# Fitting a minibinder to a TetR/AcrR family regulator

How does a small protein cover a surface where greasy side chains, hydrogen-bonding groups and charges lie side by side? Burying hydrocarbon is generally favorable, but a polar group that loses its water needs a new partner. That is the problem posed by a largely helical site on our target, a TetR/AcrR family transcriptional regulator from Actinomycetes.

Target sequence: MTSPAFQRARSAEAKQAREAAILDAARTLGRSRGVRDVTLTDIAAAVGMHKSALLRYFETREQIFLKLTAEGWQEWSAHLRAELETRSHTTAQEVAALIAAGLAARPLFCDLLAQAPMNLERNVSAETVRSFKLVTLDEIALIGTELRRLLGLSETQTVDLIATATSLAGALWQMATPGPRLRELYRSDPRLAHAVVELEPRLRRVLTAYLTGLEAGSPTAAEVSPAAPEPTTTGAAGSGQGAASPA

Starting minibinder: MDYVEALARAGDPYAKFVYQLFARFGGADPEGDRRLALHILRALRGEVEDDSEDARQIDALLDYLSQ

Backbone model:
Amino acid sequence: MTSPAFQRARSAEAKQAREAAILDAARTLGRSRGVRDVTLTDIAAAVGMHKSALLRYFETREQIFLKLTAEGWQEWSAHLRAELETRSHTTAQEVAALIAAGLAARPLFCDLLAQAPMNLERNVSAETVRSFKLVTLDEIALIGTELRRLLGLSETQTVDLIATATSLAGALWQMATPGPRLRELYRSDPRLAHAVVELEPRLRRVLTAYLTGLEAGSPTAAEVSPAAPEPTTTGAAGSGQGAASPA
Amino acid sequence: MDYVEALARAGDPYAKFVYQLFARFGGADPEGDRRLALHILRALRGEVEDDSEDARQIDALLDYLSQ
């Protein structure tokens, strides 16, 4: 007894399976060749599809990689939140180290972050960009729950921290991953070895300096944040003893 | 931003950072984005040697964004 609803469910499952296979092929090729060097033809060949058939699932190469970028945000965010949720206390230095290590461990995501604003987002529909940006904002908000709990960051400070970390990771990844000619040059001359940027330690130091600056009373954008902490009320009795306001 | 984009496409990694930061939020708070970029570029400036190409690239962006 095959109902029309059952056949529609099976057809949707088949489409989702093909979309997943296309994304898996793009992920594998992006890891091995770099996102910049993967064509739609390469992806089609890897999944055994004609290029025209692949276009029925994704309009452009850029849409495929922007979808992978969104998935990278979700995966990295879940990892970072898992690291943070186990802590009752932390420091700016520890948070910076977790962010830097997590991003440095995700070279495909860093490659996608380097591509997304300039190359991927500019070559897809406005609706696709909107959908992608909403995923990004959702993940920043989820991370912000943990950062508010642990460091007292405002919503604006969380957005700024994460935007800084991911934008800088993309840029530094490209510096840390020179093309084949330049890599061979740097490897062939020990005097040039220091020219290679190490993404993780530089990202960690910059993020540490940024977060430490917020703690030291640097002017913050939090004054205009809609999520600013409620002004504290103080108890009357014994108010002179260790009643430090949160930073 | 035409200046920053041109530098980014030419391979300036600090310009790429600035471009990516501004593009990510669609320009909803351009003054806030400018202040953030200046703040981070100053931190990056402290990571590089004064007579380096990196220093020249960062200083050019600091000058441009501070106008």
């Amino acid at each position: 007894m095959t109902s029309p609803a059952f056949q529609r469910a099976r057809s949707a499952e088949a489409k989702q399976a093909r979309e997943a296979a296309i994304l898996d092929a793009a992920r594998t090729l992006g890891r091995s060749r770099g996102v910049r060097d993967v064509t739609l033809t390469d992806i089609a060949a890897a999944v055994g599809m004609h290029k025209s058939a692949l276009l029925r699932y994704f309009e452009t190469r850029e849409q495929i990689f922007l979808k992978l970028t969104a998935e990278g945000w979700q995966e990295w965010s879940a990892h970072l939140r898992a690291e943070l949720e186990t802590r009752s206390h932390t420091t700016a230095q520890e948070v910076a180290a977790l962010i830097a290590a997590g991003l440095a461990a995700r070279p495909l995501f860093c490659d996608l972050l380097a591509q997304a604003p300039m190359n991927l987002e500019r070559n897809v529909s406005a609706e696709t960009v909107r959908s992608f940006k909403l995923v990004t904002l959702d993940e920043i908000a989820l991370i912000g729950t943990e950062l508010r709990r642990l460091l007292g960051l405002s919503e604006t400070q969380t957005v700024d921290l994460i935007a800084t970390a991911t934008s800088l990771a993309g840029a530094l990844w490209q510096m840390a991953t020179p093309g084949p000619r330049l890599r061979e040059l740097y490897r062939s001359d020990p005097r040039l070895a220091h020219a290679v940027v190490e993404l993780e330690p530089r990202l960690r130091r910059v993020l540490t300096a940024y977060l430490t600056g917020l703690e030291a009373g640097s002017p913050t954008a939090a004054e205009v944040s809609p999520a600013a902490p409620e002004p504290t009320t103080t108890g009357a009795a014994g108010s002179g003893q260790g009643a430090a306001s949160p930073a | 931003m035409d200046y920053v984009e041109a530098l980014a496409r030419a391979g300036d990694p600090y310009a790429k950072f600035v471009y990516q930061l501004f593009a990510r939020f669609g320009g909803a708070d351009p003054e806030g984005d400018r202040r953030l970029a200046l703040h981070i570029l100053r931190a990056l400036r402290g990571e590089v040697e004064d007579d380096s190409e990196d220093a020249r690239q960062i200083d050019a962006l600091l000058d441009y964004l501070s106008q």

Every structure here is computed, so each effect on binding is a prediction and not a measurement. The binder has 67 residues, and all higher numbers below belong to the target. Each round makes a mutation in the working design, the best variant so far.

## Round 1: R24K

Problem: Does R24K give the target a stronger partner than the starting design?

Solution: No, a much weaker one is predicted. In the binder's second helix, R24 rests against target A163 and makes a backbone hydrogen bond to K133. Lysine keeps only the A163 contact, and the hydrogen bonds from binder Y19 to R122 and Q20 to L113 also disappear. Conserving the charge does not seem enough to conserve the surrounding fit. R24 stays.

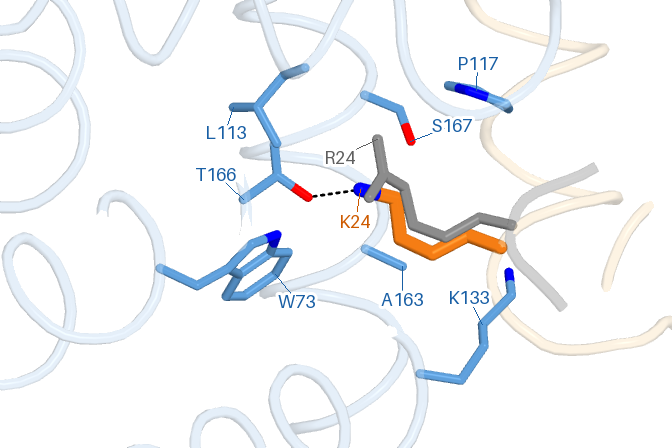
R24K, with the old side chain in gray, the new one in orange, and target residues including K133 and A163 in blue. The close-ups each come from a single predicted structure, whose polar contacts are dashed; some don't hold up in repeat predictions, and the text doesn't count them.

## Round 2: Y19T

Problem: Does the Y19T variant still hold onto the target as well as before?

Solution: No, its predicted hold is far weaker. Y19, in helix 2, lies across target P117 and M118 and hydrogen-bonds to R122. Threonine is probably too short to do the same, although the variant cannot be placed reliably enough to tell. We keep the tyrosine.

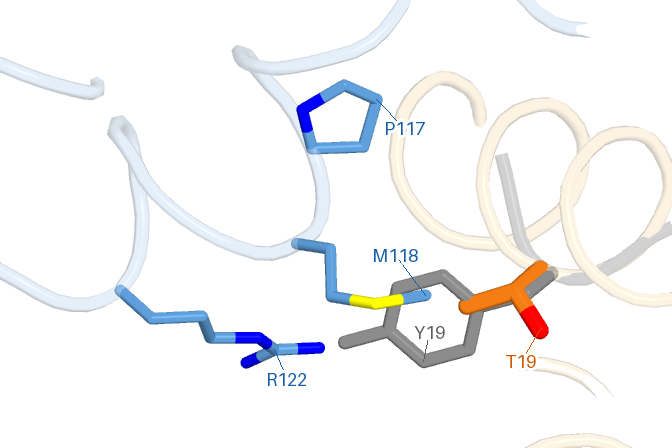
Y19T, laid onto the earlier design's pose, beside target P117, M118 and R122.

## Round 3: A23M

Problem: Should we expect A23M to leave binding intact, or change it?

Solution: Expect it to stay about intact. A23, in helix 2, hydrogen-bonds to target K133 through its backbone. Methionine only grazes P117 and K133, so its extra length apparently buries little. Alanine remains.

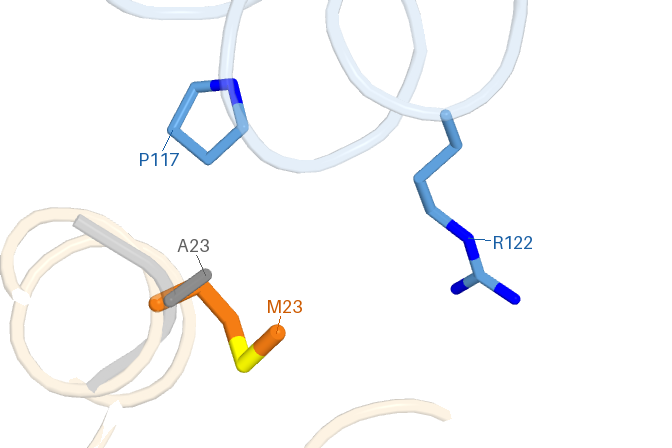
A23M near target P117 and R122.

## Round 4: I40V

Problem: Does I40V make a stronger partner than the working design?

Solution: No, the prediction is a weaker one. I40, in helix 3, touches target T164 and Y210. Valine, one carbon smaller, keeps T164 but loses Y210, which suggests that reaching the aromatic ring matters. I40 is retained.

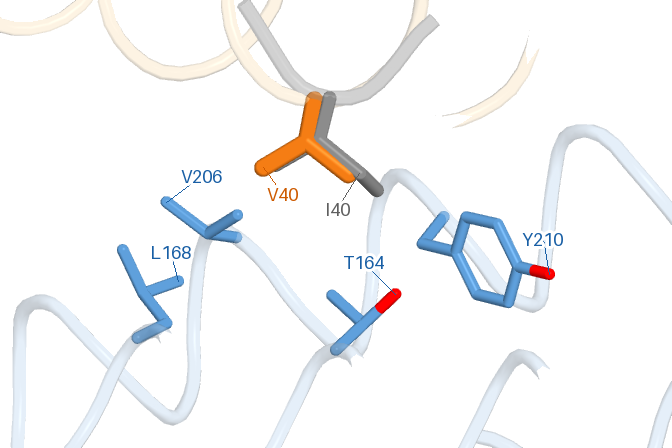
I40V among target T164, L168, V206 and Y210.

## Round 5: F17N

Problem: With F17N, does the binder hold on as well as before?

Solution: No, it is modelled to hold on far less well. From helix 2, F17 covers target T164, S167 and L168. The asparagine variant has no dependable placement, but a small polar amide is plausibly a poor substitute for a broad hydrophobic ring. F17 stays.

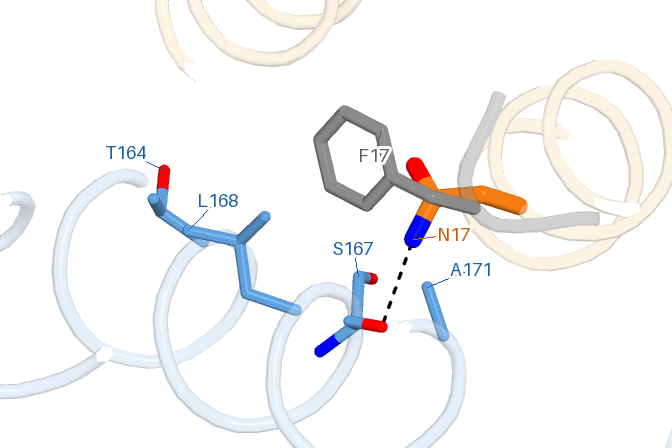
F17N with target T164, S167, L168 and A171.

## Round 6: L36W

Problem: Will L36W leave binding alone, or change it?

Solution: It changes predicted binding greatly, for the worse. L36, in helix 3, sits against target D160 and Y210. Tryptophan may be too bulky for that space, though the variant's position is too uncertain to show a clash. Leucine is kept.

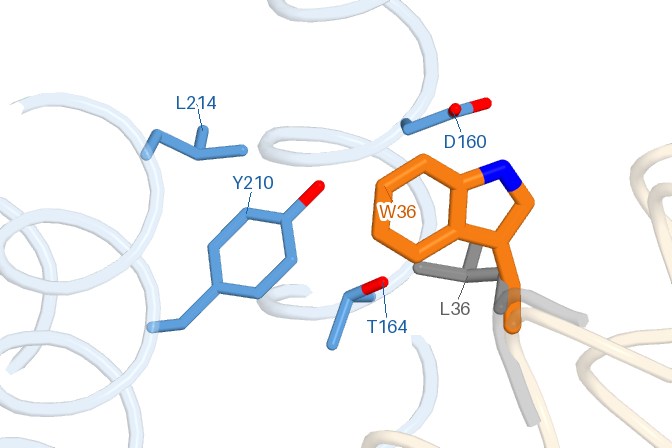
L36W beside target D160, T164, Y210 and L214.

## Round 7: R24Y

Problem: Does the target gain a stronger partner from R24Y?

Solution: Yes, a stronger one is predicted. Tyrosine gives up arginine's backbone hydrogen bond to target K133, keeps the A163 contact, and adds T136 and I140. The gain may come from this wider packing, from removing a positive charge near K133, or from both. R24Y enters the working design.

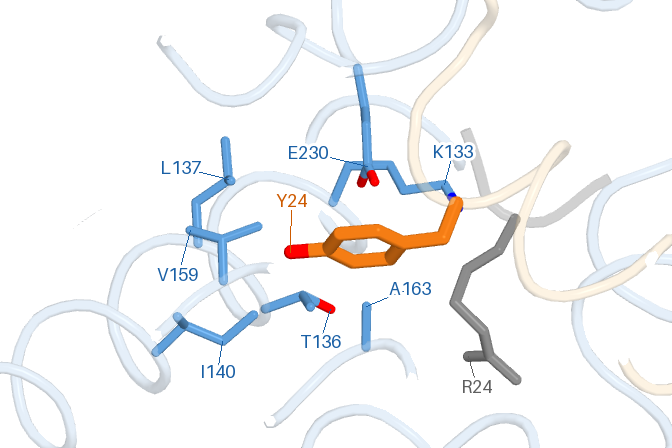
R24Y with target K133, T136, I140 and A163.

## Round 8: L21P

Problem: Does the L21P variant keep its hold on the target?

Solution: No, its computed hold is far weaker. L21 meets target A163 from within helix 2, whereas the proline variant finds no trustworthy pose. Proline lacks the backbone NH that a helix uses for hydrogen bonding, so it probably distorts this part of the binding face. L21 remains.

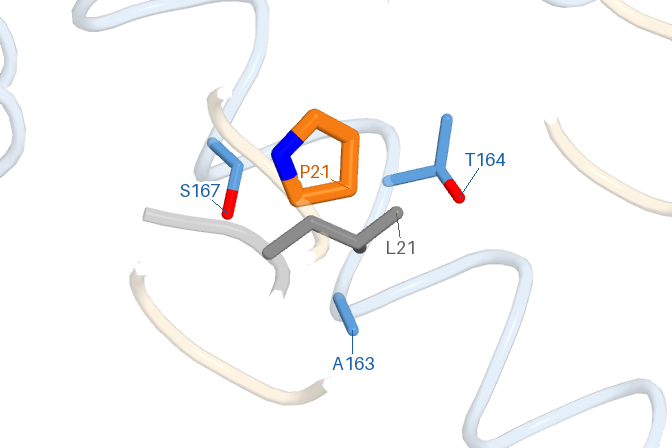
L21P near target A163, T164 and S167.

## Round 9: V48I

Problem: Should we expect V48I to preserve binding, or alter it?

Solution: Expect a change for the worse. V48 lies in a binder loop, and valine and isoleucine alike merely brush target R202. The contacts do not explain the loss. We keep valine.

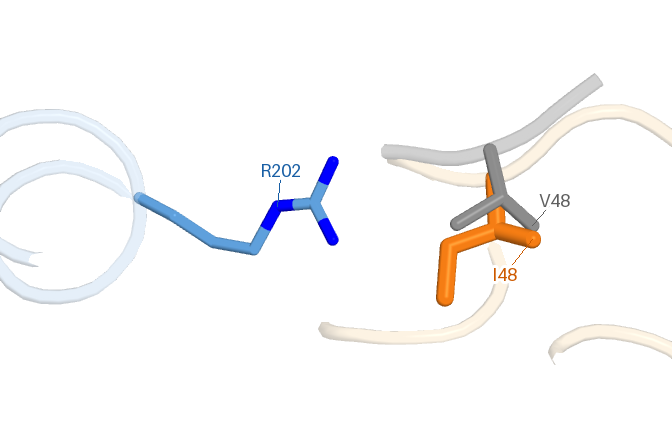
V48I beside target R202.

## Round 10: E47D

Problem: Does E47D offer the target a stronger partner?

Solution: No, a roughly equivalent one is predicted. E47, in helix 3, lies against target R202 and R205 and forms a salt bridge with R205. Aspartate bridges to both arginines, the binder shifts, and its Y14 gains a hydrogen bond to R202. Either acid seems to suit this basic patch, and E47 stays.

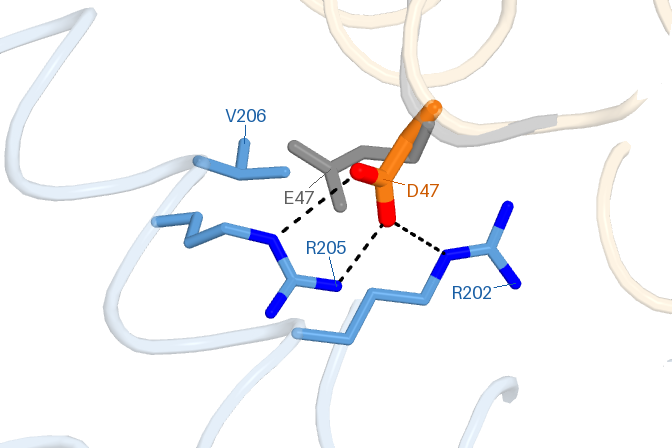
E47D with target R202, R205 and V206.

## Round 11: Y24Q

Problem: Does the Y24Q variant still hold on as well as the working design?

Solution: Yes, and it is predicted to hold even better. Tyrosine's packing against target T136, I140 and A163 gives way to a hydrogen bond from glutamine to K133, so the ring is dispensable. Both neutral residues outrank arginine and lysine here, which suggests that avoiding positive charge near K133 is their shared advantage. Q24 is carried forward.

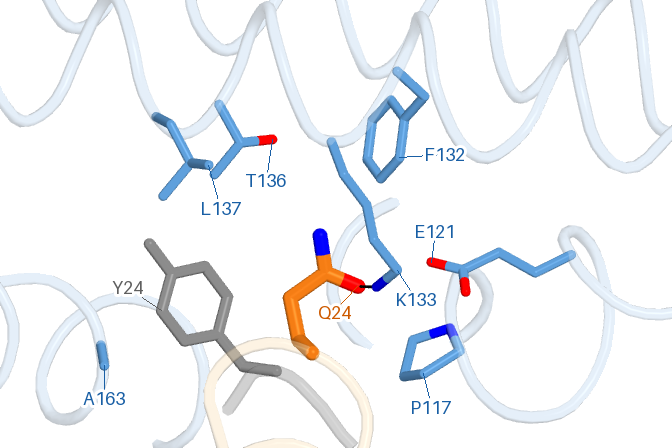
Y24Q among target K133, T136, L137 and A163.

## Round 12: L36E

Problem: Does L36E leave binding intact, or change it?

Solution: The modelled change is large, and for the worse. Leucine contacts target D160 and Y210 without bringing a charge. Glutamate still touches Y210 and even hydrogen-bonds to it, but puts a negative charge beside D160. The binder shifts, and its F25 loses contact with target W73. Repulsion probably outweighs the new bond, and L36 stays.

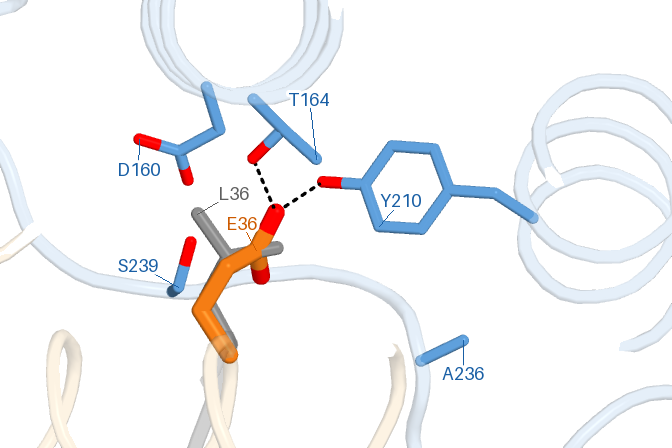
L36E near target D160, T164 and Y210.

## Round 13: Y14E

Problem: Is the Y14E variant a stronger partner for the target?

Solution: No, it is predicted to be far weaker. In the working design, Y14 of helix 2 leans on target M175. Glutamate hardly reaches that residue, and binder E47 loses its packing against R205. A carboxylate is likely a poor companion for methionine's nonpolar side chain. Y14 is retained.

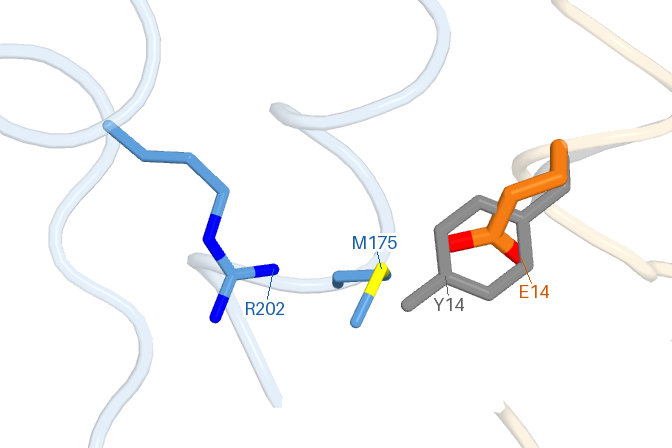
Y14E with target M175 and R202.

## Round 14: A23V

Problem: Does the binder hold on as well after A23V?

Solution: Yes, about as well in the prediction. Alanine's backbone hydrogen bond to target K133 becomes a glancing contact, while binder G11 gains a backbone hydrogen bond to Q174. As with methionine, a larger side chain seems to find little to grip. A23 stays.

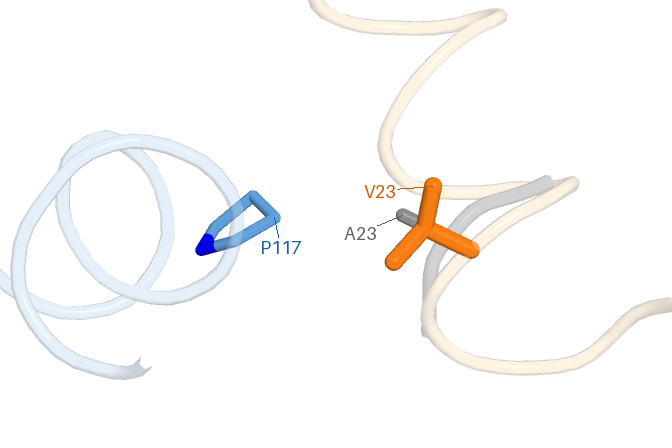
A23V beside target P117.

## Round 15: E47S

Problem: Should we expect binding to stay the same with E47S, or to change?

Solution: Expect it to change for the worse. Serine still touches target R205 but cannot form glutamate's salt bridge. Elsewhere, binder Q24 gains hydrogen bonds to T166 and the A163 backbone, while F25 loses W73 and I140. Since aspartate is tolerated, the missing charge is a likely cause. We keep E47.

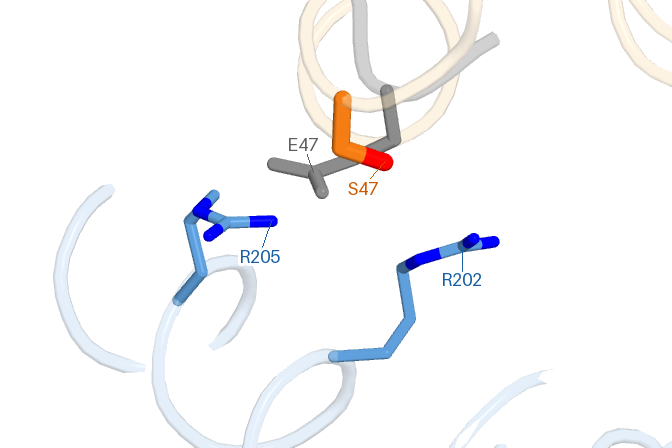
E47S near target R202 and R205.

## Round 16: H39F

Problem: Does H39F give the target a stronger partner than the working design?

Solution: No, the two are computed to be about equal. H39, in helix 3, rests on target Y210. Phenylalanine keeps that contact and adds A209, and binder E47 gains a salt bridge to R202. These additions bring no clear benefit, and either ring appears adequate. Histidine remains.

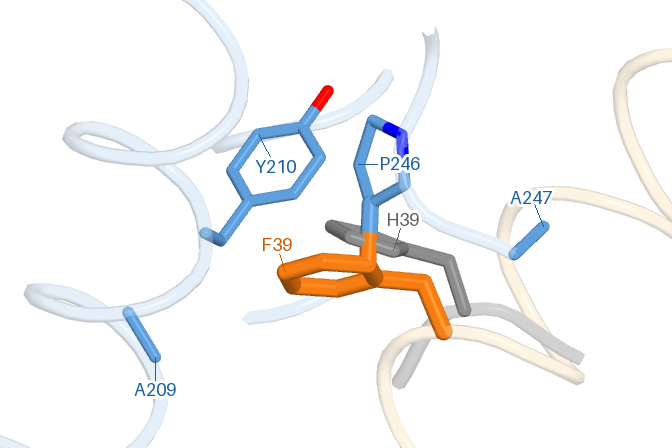
H39F beside target A209 and Y210.

## Round 17: Q20L

Problem: Does the Q20L variant hold onto the target as well as before?

Solution: Yes, and its predicted hold is better still. Q20, in helix 2, hydrogen-bonds to the backbone of target L113 and touches P117 and S167. Leucine gives up that bond and nestles among A114, P117, M118, S167, G170 and A171. Nearby, binder K16 reaches A171 and L21 gains a backbone hydrogen bond to S167, while I40 trades V206 for L168. This largely nonpolar pocket seems to reward buried hydrocarbon more than an amide. L20 joins the working design.

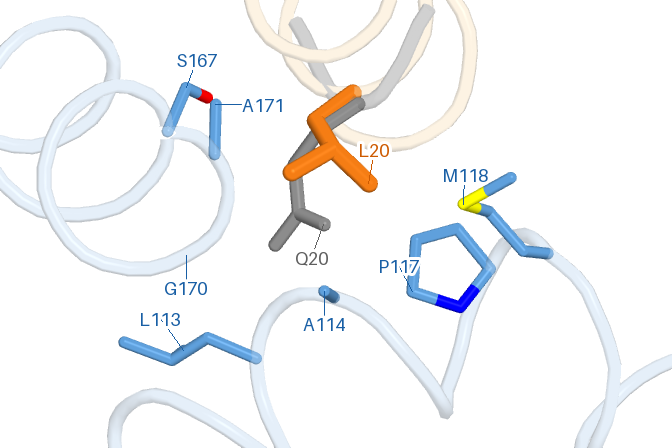
Q20L among target L113, A114, P117, M118, S167, G170 and A171.

## Round 18: P13F

Problem: Will P13F leave binding as it is, or change it?

Solution: Predicted binding changes sharply for the worse. P13, early in helix 2, touches target M175. Phenylalanine also reaches L168, A171 and L172, and binder F17 gains T164, but I40 and L44 both lose L168. The ring may displace helix 3 from that leucine, or proline may be needed to shape the start of helix 2. P13 stays.

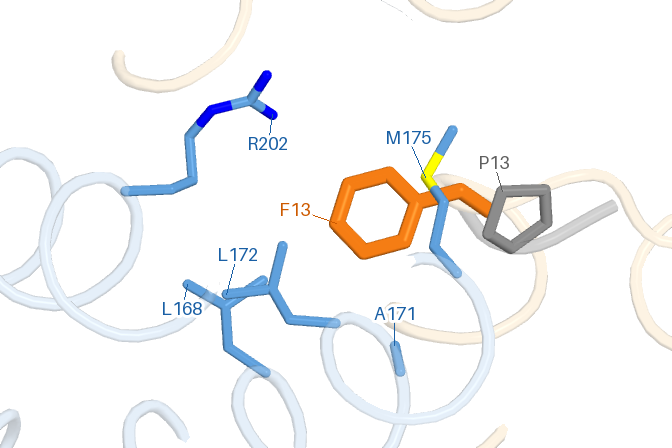
P13F with target L168, A171, L172 and M175.

## The design with Q20L+R24Q

The best design overall is the one from round 17. It differs from the start by Q20L+R24Q, with position 24 passing through tyrosine, and its predicted binding is far better, with a confidently modelled interface.

Final sequence: MDYVEALARAGDPYAKFVYLLFAQFGGADPEGDRRLALHILRALRGEVEDDSEDARQIDALLDYLSQ

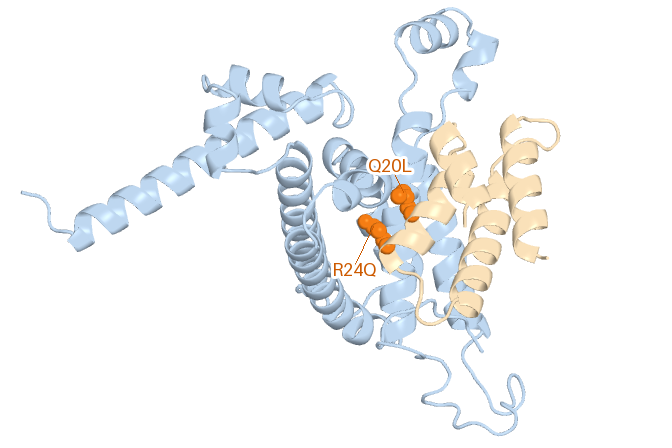
The whole final complex, with the target in pale blue, the binder in pale orange and the Q20L+R24Q side chains as orange spheres.

So what does this target want? The predictions favor a hydrophobic face on binder helix 2. Leucine at 20 fills the pocket around target P117 and A171, F17 covers S167 and L168, Y19 meets M118, and L21 and F25 lie against A163. They also favor keeping proline at 13 and tyrosine at 14. At 24 they prefer a neutral residue, with glutamine the best of those tried, although its hydrogen bond to K133 does not appear in the final model.

On helix 3, the predictions favor medium-sized aliphatic side chains, L36 and I40, against target Y210, and an acid at 47 facing R202 and R205. Binder positions 23 and 39 tolerate the replacements tried, without clear gain.

They argue against positive charge at 24, an acid or a bulky ring at 36, proline within helix 2 at 21, and small or charged replacements for the aromatic residues at 14, 17 and 19. Extra bulk is also disfavored at 48 and at 13, where a side chain can touch more of the target while its neighbors lose their own contacts.